The target was bacterial translation initiation factor IF-1, a small protein that binds the small ribosomal subunit. The site comprised a patch of β-strands, the adjoining loops and the N-terminal segment.

Target sequence: MHFGLGPAPARADRGSSRRRTNDAIVLEGTVTESLPNAMFRVELENGHFVLAHISGKMRMHYIRILPGDRVQVEVTPYDLQRGRITYRYK

Starting minibinder, 83 residues: SRVDEIVRDVERLIRMAAGREPATDMEIVSLFFEILEKQRRLSRREKRELIRRYREMMRELRREPELVRYVRLIRPLIEEARQ

Co-folded model of the target and the binder:
Amino acid sequence: MHFGLGPAPARADRGSSRRRTNDAIVLEGTVTESLPNAMFRVELENGHFVLAHISGKMRMHYIRILPGDRVQVEVTPYDLQRGRITYRYK
Amino acid sequence: SRVDEIVRDVERLIRMAAGREPATDMEIVSLFFEILEKQRRLSRREKRELIRRYREMMRELRREPELVRYVRLIRPLIEEARQ
């Protein structure tokens, strides 16, 4: 094993694994560009960009996203350059 | 070496993503992009070496059921290194 990994925790911090059951990483950012098909380029607080689509729930509630809007984006640890916009800040 | 440094960073990224090392969501994402920036500064020879190391890492990840899903993290790193 070459990943430098110690033994996996077998301890009570497994209660913490519930915070990661959906593997979602939640980030905040600002929309910089609107793209076709309800896609958006979002600048994260760390200065990097992700490509995000709006969530089905937001689409169902007719939430409009414009450049300059502050948003919450969900990404998976398996695809850190793409995400889903789940909330628009006022 | 610069390649060894990047490999260590990717191993840490996987530990963080898998919950084997504590990290905030932004720390995970920030490390991923830091790895990309370090890759871009490598020479062509170093990039070829890095890709070989990434393929070895993917083979190792595939051997562990709890880690095989993180092969997906490495694939885009290879794609970026080829450019």

All structures and outcomes were predicted computationally, and binding was never measured. Initially, binder helix 2 lay against the strands and target Leu80 and Gln81, helix 4 met target Pro77 and Tyr78, and helices 1 and 3 flanked target Phe3. Each mutant was compared with its parent, the best design up to that point.

## Mutant 1

F33T, R69M and R72S left the ranking about level and were not kept. In helix 2, the smaller Thr33 reached target His48 but no longer Gln81. In helix 4, Met69 replaced a hydrogen bond to target Tyr78 with packing, while Ser72 scarcely reached that ring. The binder also shifted, with no evident net cost.

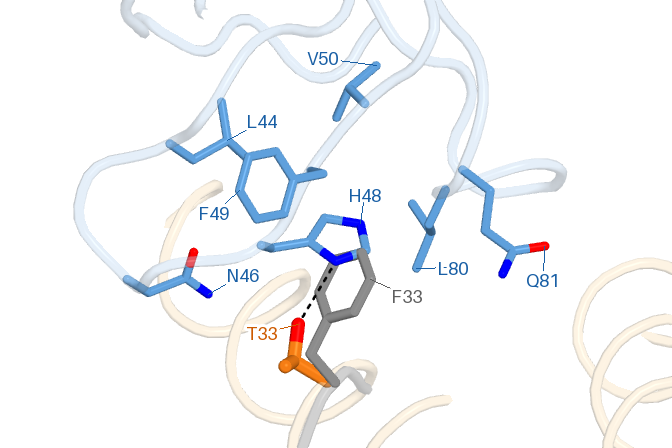
F33T near target His48 and Gln81, with the old side chain gray, the new one orange and target residues blue. Dashes in these pictures mark polar contacts in a single prediction; the discussion ignores those that don't recur across predictions.

## Mutant 2

With V29A, S30N and P76K, the binder was predicted to bind more tightly and became the parent. Ala29 still touched target Leu27, and Asn30 preserved the hydrogen bond to target Asn46. Where proline had made no stable contact, Lys76 formed a salt bridge with target Asp79 and a hydrogen bond to Gln81. The binder moved, bringing its Ala17 and Tyr70 against target Pro77. Charge pairing and removal of a helical proline plausibly helped, although no change was tested alone.

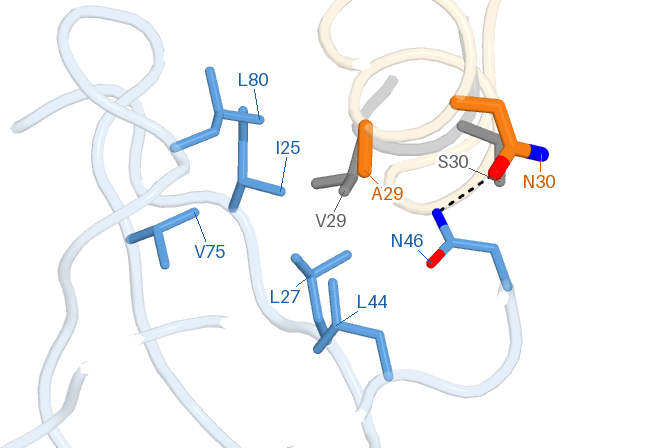
V29A and S30N beside target Leu27 and Asn46.

## Mutant 3

The combination of A29R, R69K and R72P ranked far lower. It could not be placed reliably on the target, so its contacts were unknown. Arginine may have been too large for alanine's place against target Leu27, and proline may have distorted helix 4 beside target Tyr78.

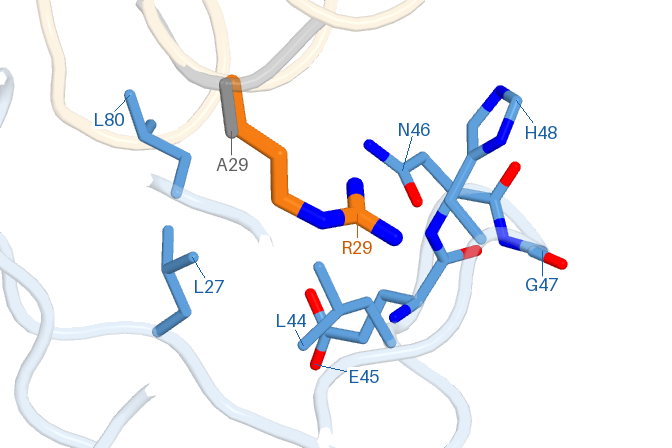
A29R overlaid on the parent's pose, near target Leu27, Asn46 and Leu80.

## Mutant 4

R69Q alone made little difference, and the parent was retained. Glutamine gave up the salt bridge to target Asp23 but stayed against Tyr78 and hydrogen-bonded to it, suggesting that the charge was replaceable.

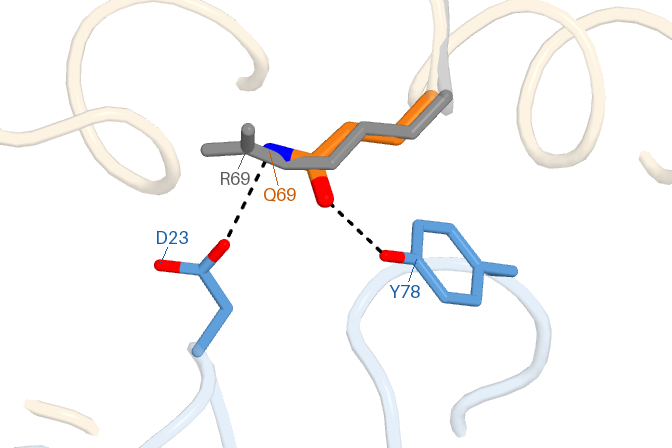
R69Q with target Asp23 and Tyr78.

## Mutant 5

Much weaker binding was predicted for A29V with F32H. Val29 reached target Leu80 as well as Leu27, while His32 kept Leu80 but lost Gln81. The binder shifted, and its Lys76 lost the hydrogen bond to target Gln81. A smaller, more polar ring may have suited the hydrophobic leucine poorly, though the valine could also have contributed.

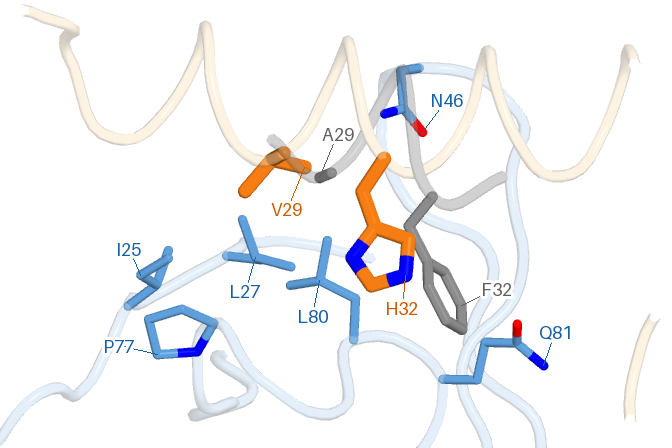
A29V and F32H near target Leu27, Leu80 and Gln81.

## Mutant 6

D25N with F32Y ranked higher, and both were carried forward. Asn25 lost a salt bridge to target Arg19 but kept the packing against target Ile25 and the hydrogen bond to the Val26 backbone. Tyr32 lay against target Asp79 and Leu80, where phenylalanine had met Leu80 and Gln81, and binder Lys76 lost its bond to Gln81. A large ring with a polar tip may suit this mixed surface, but the two changes were not separated.

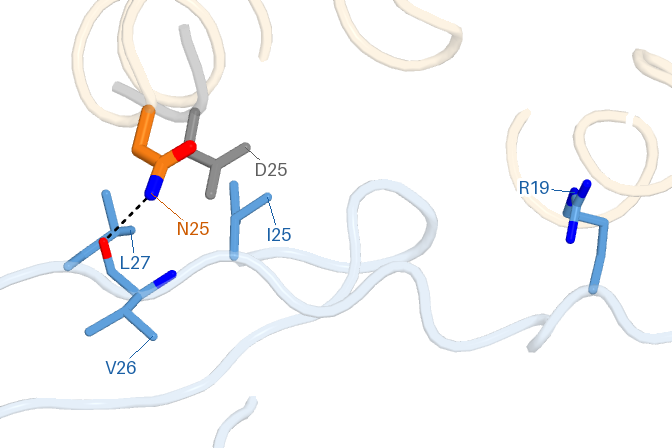
D25N beside target Arg19, Ile25 and Val26.

## Mutant 7

F33V and Y70M lowered the ranking. Val33 touched target His48 but, unlike phenylalanine, not Leu80; Met70 remained against target Tyr78. Binder Leu36 also lost contact with target Gln81. Reduced aromatic packing was a possible cause, although mutant 1 had tolerated a small residue at position 33.

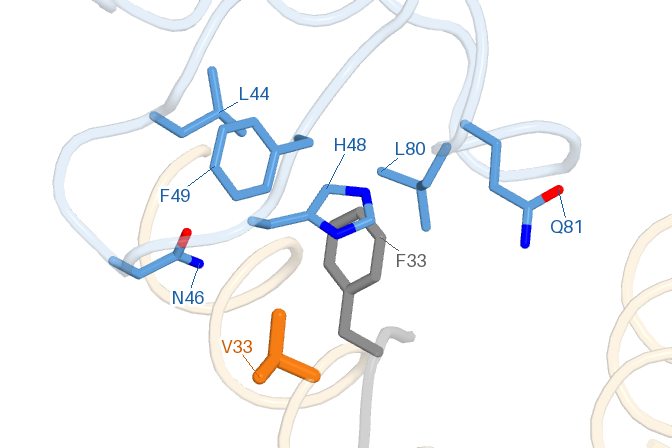
F33V near target His48 and Leu80.

## Mutant 8

The mutant carrying E11H, R20Y and Y32N was predicted to bind much more weakly. In helix 1, His11 lost glutamate's hydrogen bond to the target His2 backbone, while Tyr20, in the following loop, picked up target Pro9. Asn32 bonded to the target Pro77 backbone but left Asp79. The binder shifted, and new contacts with target Ala12 apparently failed to offset the losses.

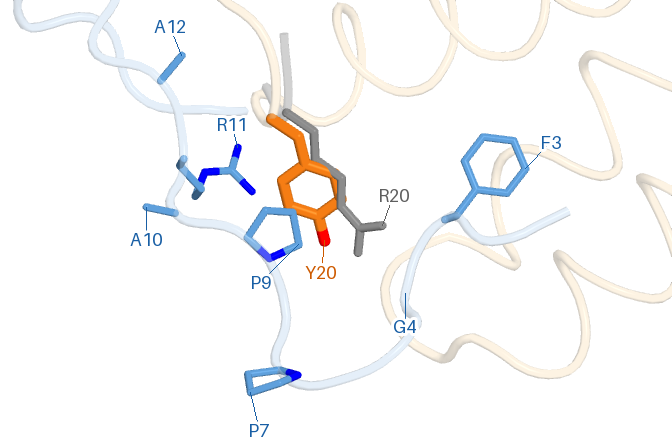
R20Y beside target Pro7 and Pro9.

## Mutant 9

Y32H, L73Q and K76R together ranked far below the parent. His32 and Gln73 each gained a hydrogen bond to the target Pro77 backbone, but His32 left target Asp79 and Arg76 failed to keep the salt bridge to it. The new bonds may not have repaid that loss and the cost of burying polar groups.

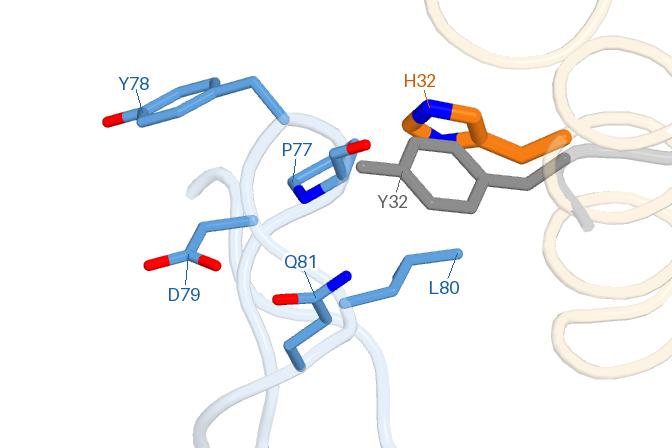
Y32H with target Pro77, Asp79 and Leu80.

## Mutant 10

The single change L13H was predicted to tighten binding and was adopted. Leucine at this helix 1 position had made no lasting target contact, whereas histidine hydrogen-bonded to the target Pro77 backbone. The gain probably came from satisfying that carbonyl without sacrificing existing contacts.

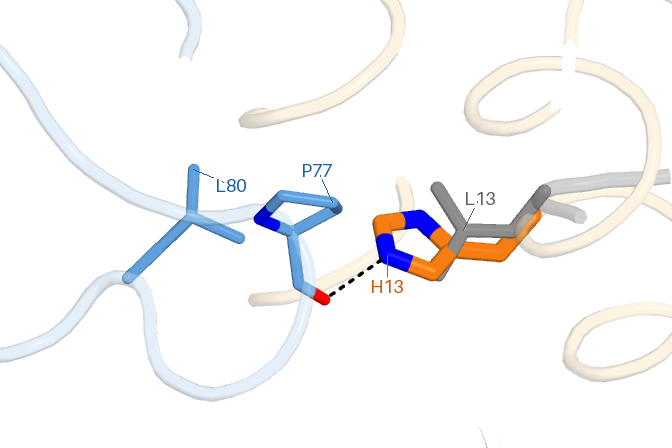
L13H near target Pro77 and Leu80.

## Mutant 11

Y70F, R72K and E79R, all in helix 4, ranked higher and gave the new parent. Phe70 and Lys72 lay against target Tyr78 like their predecessors, and binder position 79 still had no stable partner. Binder Arg69 gained packing against target Asp23, and binder Lys76 regained its bond to target Gln81. The benefit may therefore have been indirect, and could not be assigned to one change.

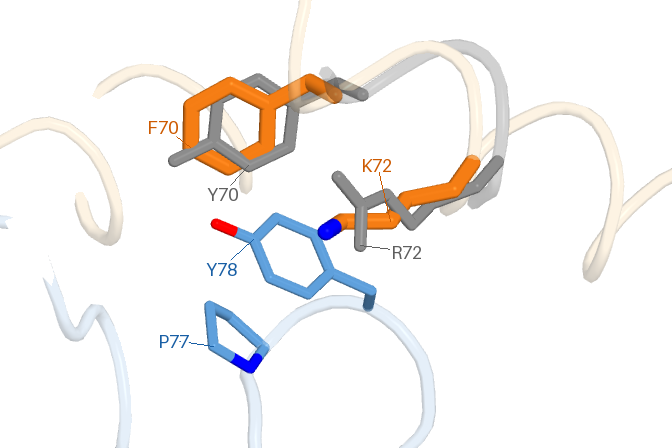
Y70F and R72K beside target Pro77 and Tyr78.

## Mutant 12

K72Q ranked alongside the parent and was not adopted. Glutamine rested against target Tyr78 as lysine had, so this contact appeared not to need a positive charge.

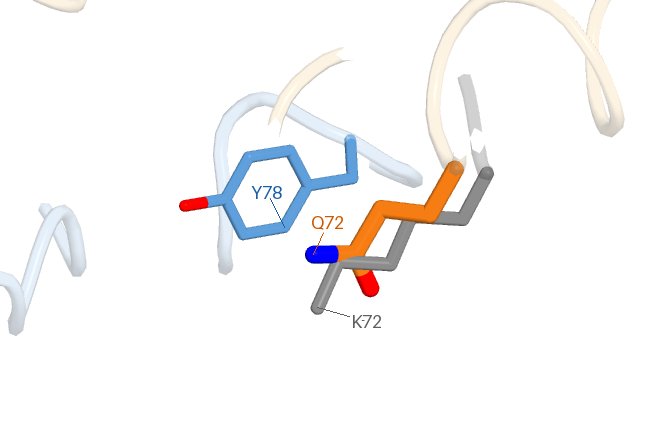
K72Q with target Tyr78.

## Mutant 13

Predicted binding was far weaker after A17M and L73W. Met17 and Trp73 kept their respective target partners, Pro77 and Tyr78, and position 17 gained a backbone hydrogen bond with target Arg14. However, binder His13 lost its bond to Pro77, suggesting that the added bulk crowded this loop.

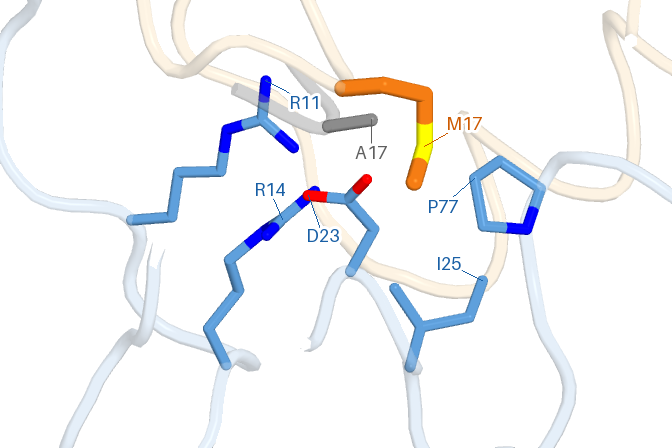
A17M near target Arg14 and Pro77.

## Mutant 14

H13L with Y32R ranked lower. Leu13 could not bond to the target Pro77 backbone. Arg32 did so, and also bonded to the Tyr78 backbone, but left target Asp79. Binder Arg69 and Lys76 lost their bonds to target Tyr78 and Gln81, respectively. Given mutant 10, removing His13 probably explained part of the decline.

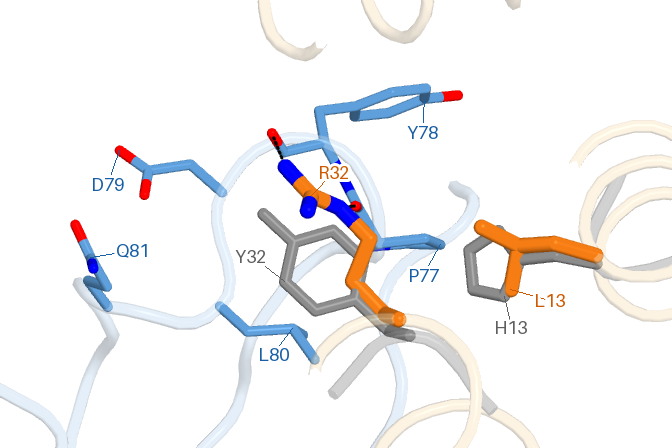
Y32R and H13L around target Pro77, Tyr78 and Leu80.

## Mutant 15

The ranking was essentially unchanged by R15M and E56D, and the parent stood. Met15 lost arginine's contacts with target Phe3 and Gly4, and the shorter Asp56 in helix 3 no longer held target Met1. These contacts seemed to contribute little.

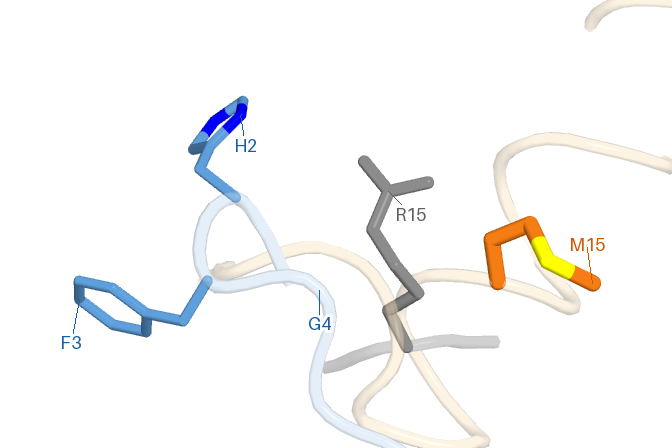
R15M beside target Phe3 and Gly4.

## Mutant 16

R53F and L67Y ranked about equal to the parent and were not kept. Phe53 in helix 3 reached target Phe3, where arginine had only grazed Met1. Meanwhile, binder Ile14 and the new loop residue Tyr67 lost contact with Phe3, so gains and losses may have cancelled.

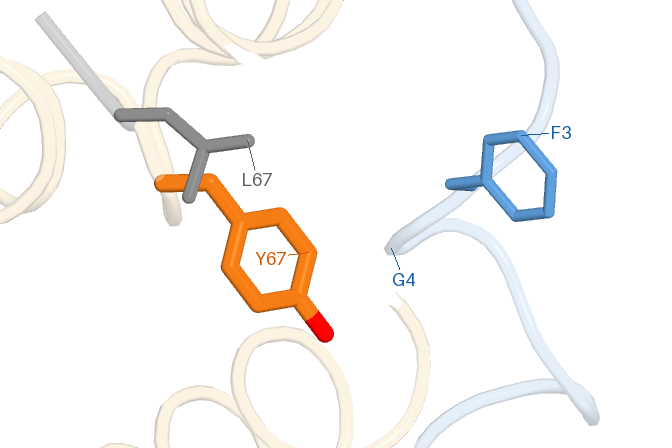
L67Y near target Phe3 and Gly4.

## Mutant 17

F33S, E37H and K76Y sent the ranking sharply lower. Ser33 traded packing against target His48 and Leu80 for a hydrogen bond to Asn46, and His37 lost glutamate's marginal contact with His48. Tyr76 touched target Gln81 but lost both the hydrogen bond to it and the salt bridge to target Asp79. The lost packing, the lost charge pair or both could have been responsible.

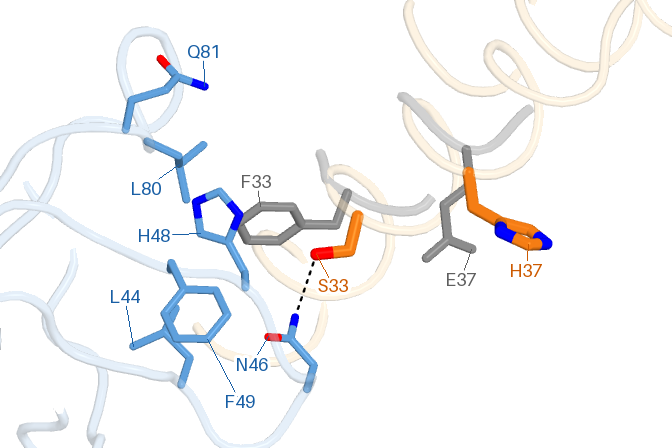
F33S and E37H near target Asn46, His48 and Leu80.

## Mutant 18

With E66R and R69H, the binder was predicted to bind more weakly. Arg66, in a loop, only brushed target Ala8. His69 kept its contacts with target Tyr78 but replaced the salt bridge to Asp23 with a hydrogen bond. Because R69Q had lost that bridge without penalty, the contacts did not clearly explain the result.

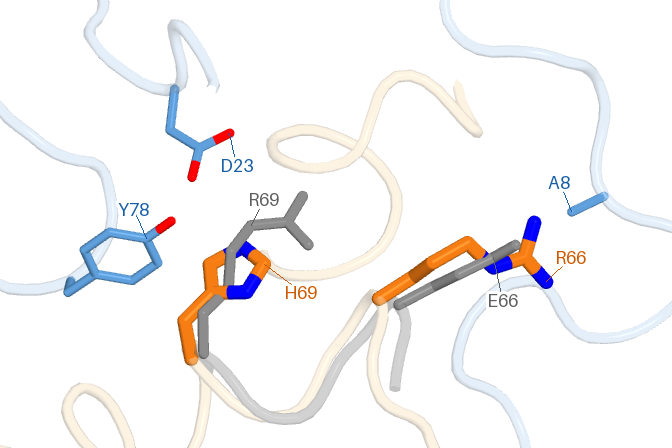
R69H and E66R with target Ala8, Asp23 and Tyr78.

## Final design and target preferences

Mutant 11 was the best design and ranked far higher than the start, with a confidently predicted interface. It carried L13H, D25N, V29A, S30N, F32Y, Y70F, R72K, P76K and E79R.

Final sequence: SRVDEIVRDVERHIRMAAGREPATNMEIANLYFEILEKQRRLSRREKRELIRRYREMMRELRREPELVRFVKLIRKLIREARQ

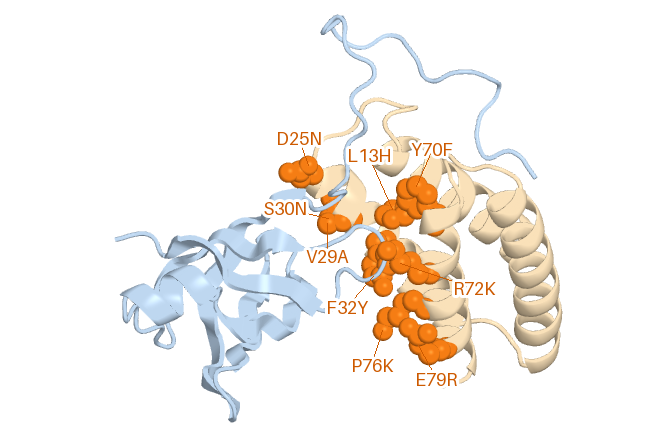
The final complex, with the target pale blue, the binder pale orange and side chains that differ from the start as orange spheres.

The predictions favored a binder that surrounded the target loop from Pro77 to Gln81. The clearest preference was a hydrogen-bond donor, histidine, at binder position 13. Grouped changes supported lysine at 76 to pair with target Asp79, and large aromatic rings at 32 and 33 over target Leu80. Binder Arg69, Phe70, Lys72 and Leu73 enclosed target Tyr78, with glutamine tolerated at 69 or 72. Along the strands, the favored binder had a small Ala29 and hydrogen-bonding asparagines at 25 and 30, while several contacts with the target's N-terminus appeared dispensable.

The predictions disfavored combinations that put histidine, asparagine or arginine at binder position 32, replaced Lys76, enlarged positions 17 and 73 together, or paired arginine at 29 with proline in helix 4. Extra hydrogen bonds generally did not compensate when existing contacts with the target loop were lost.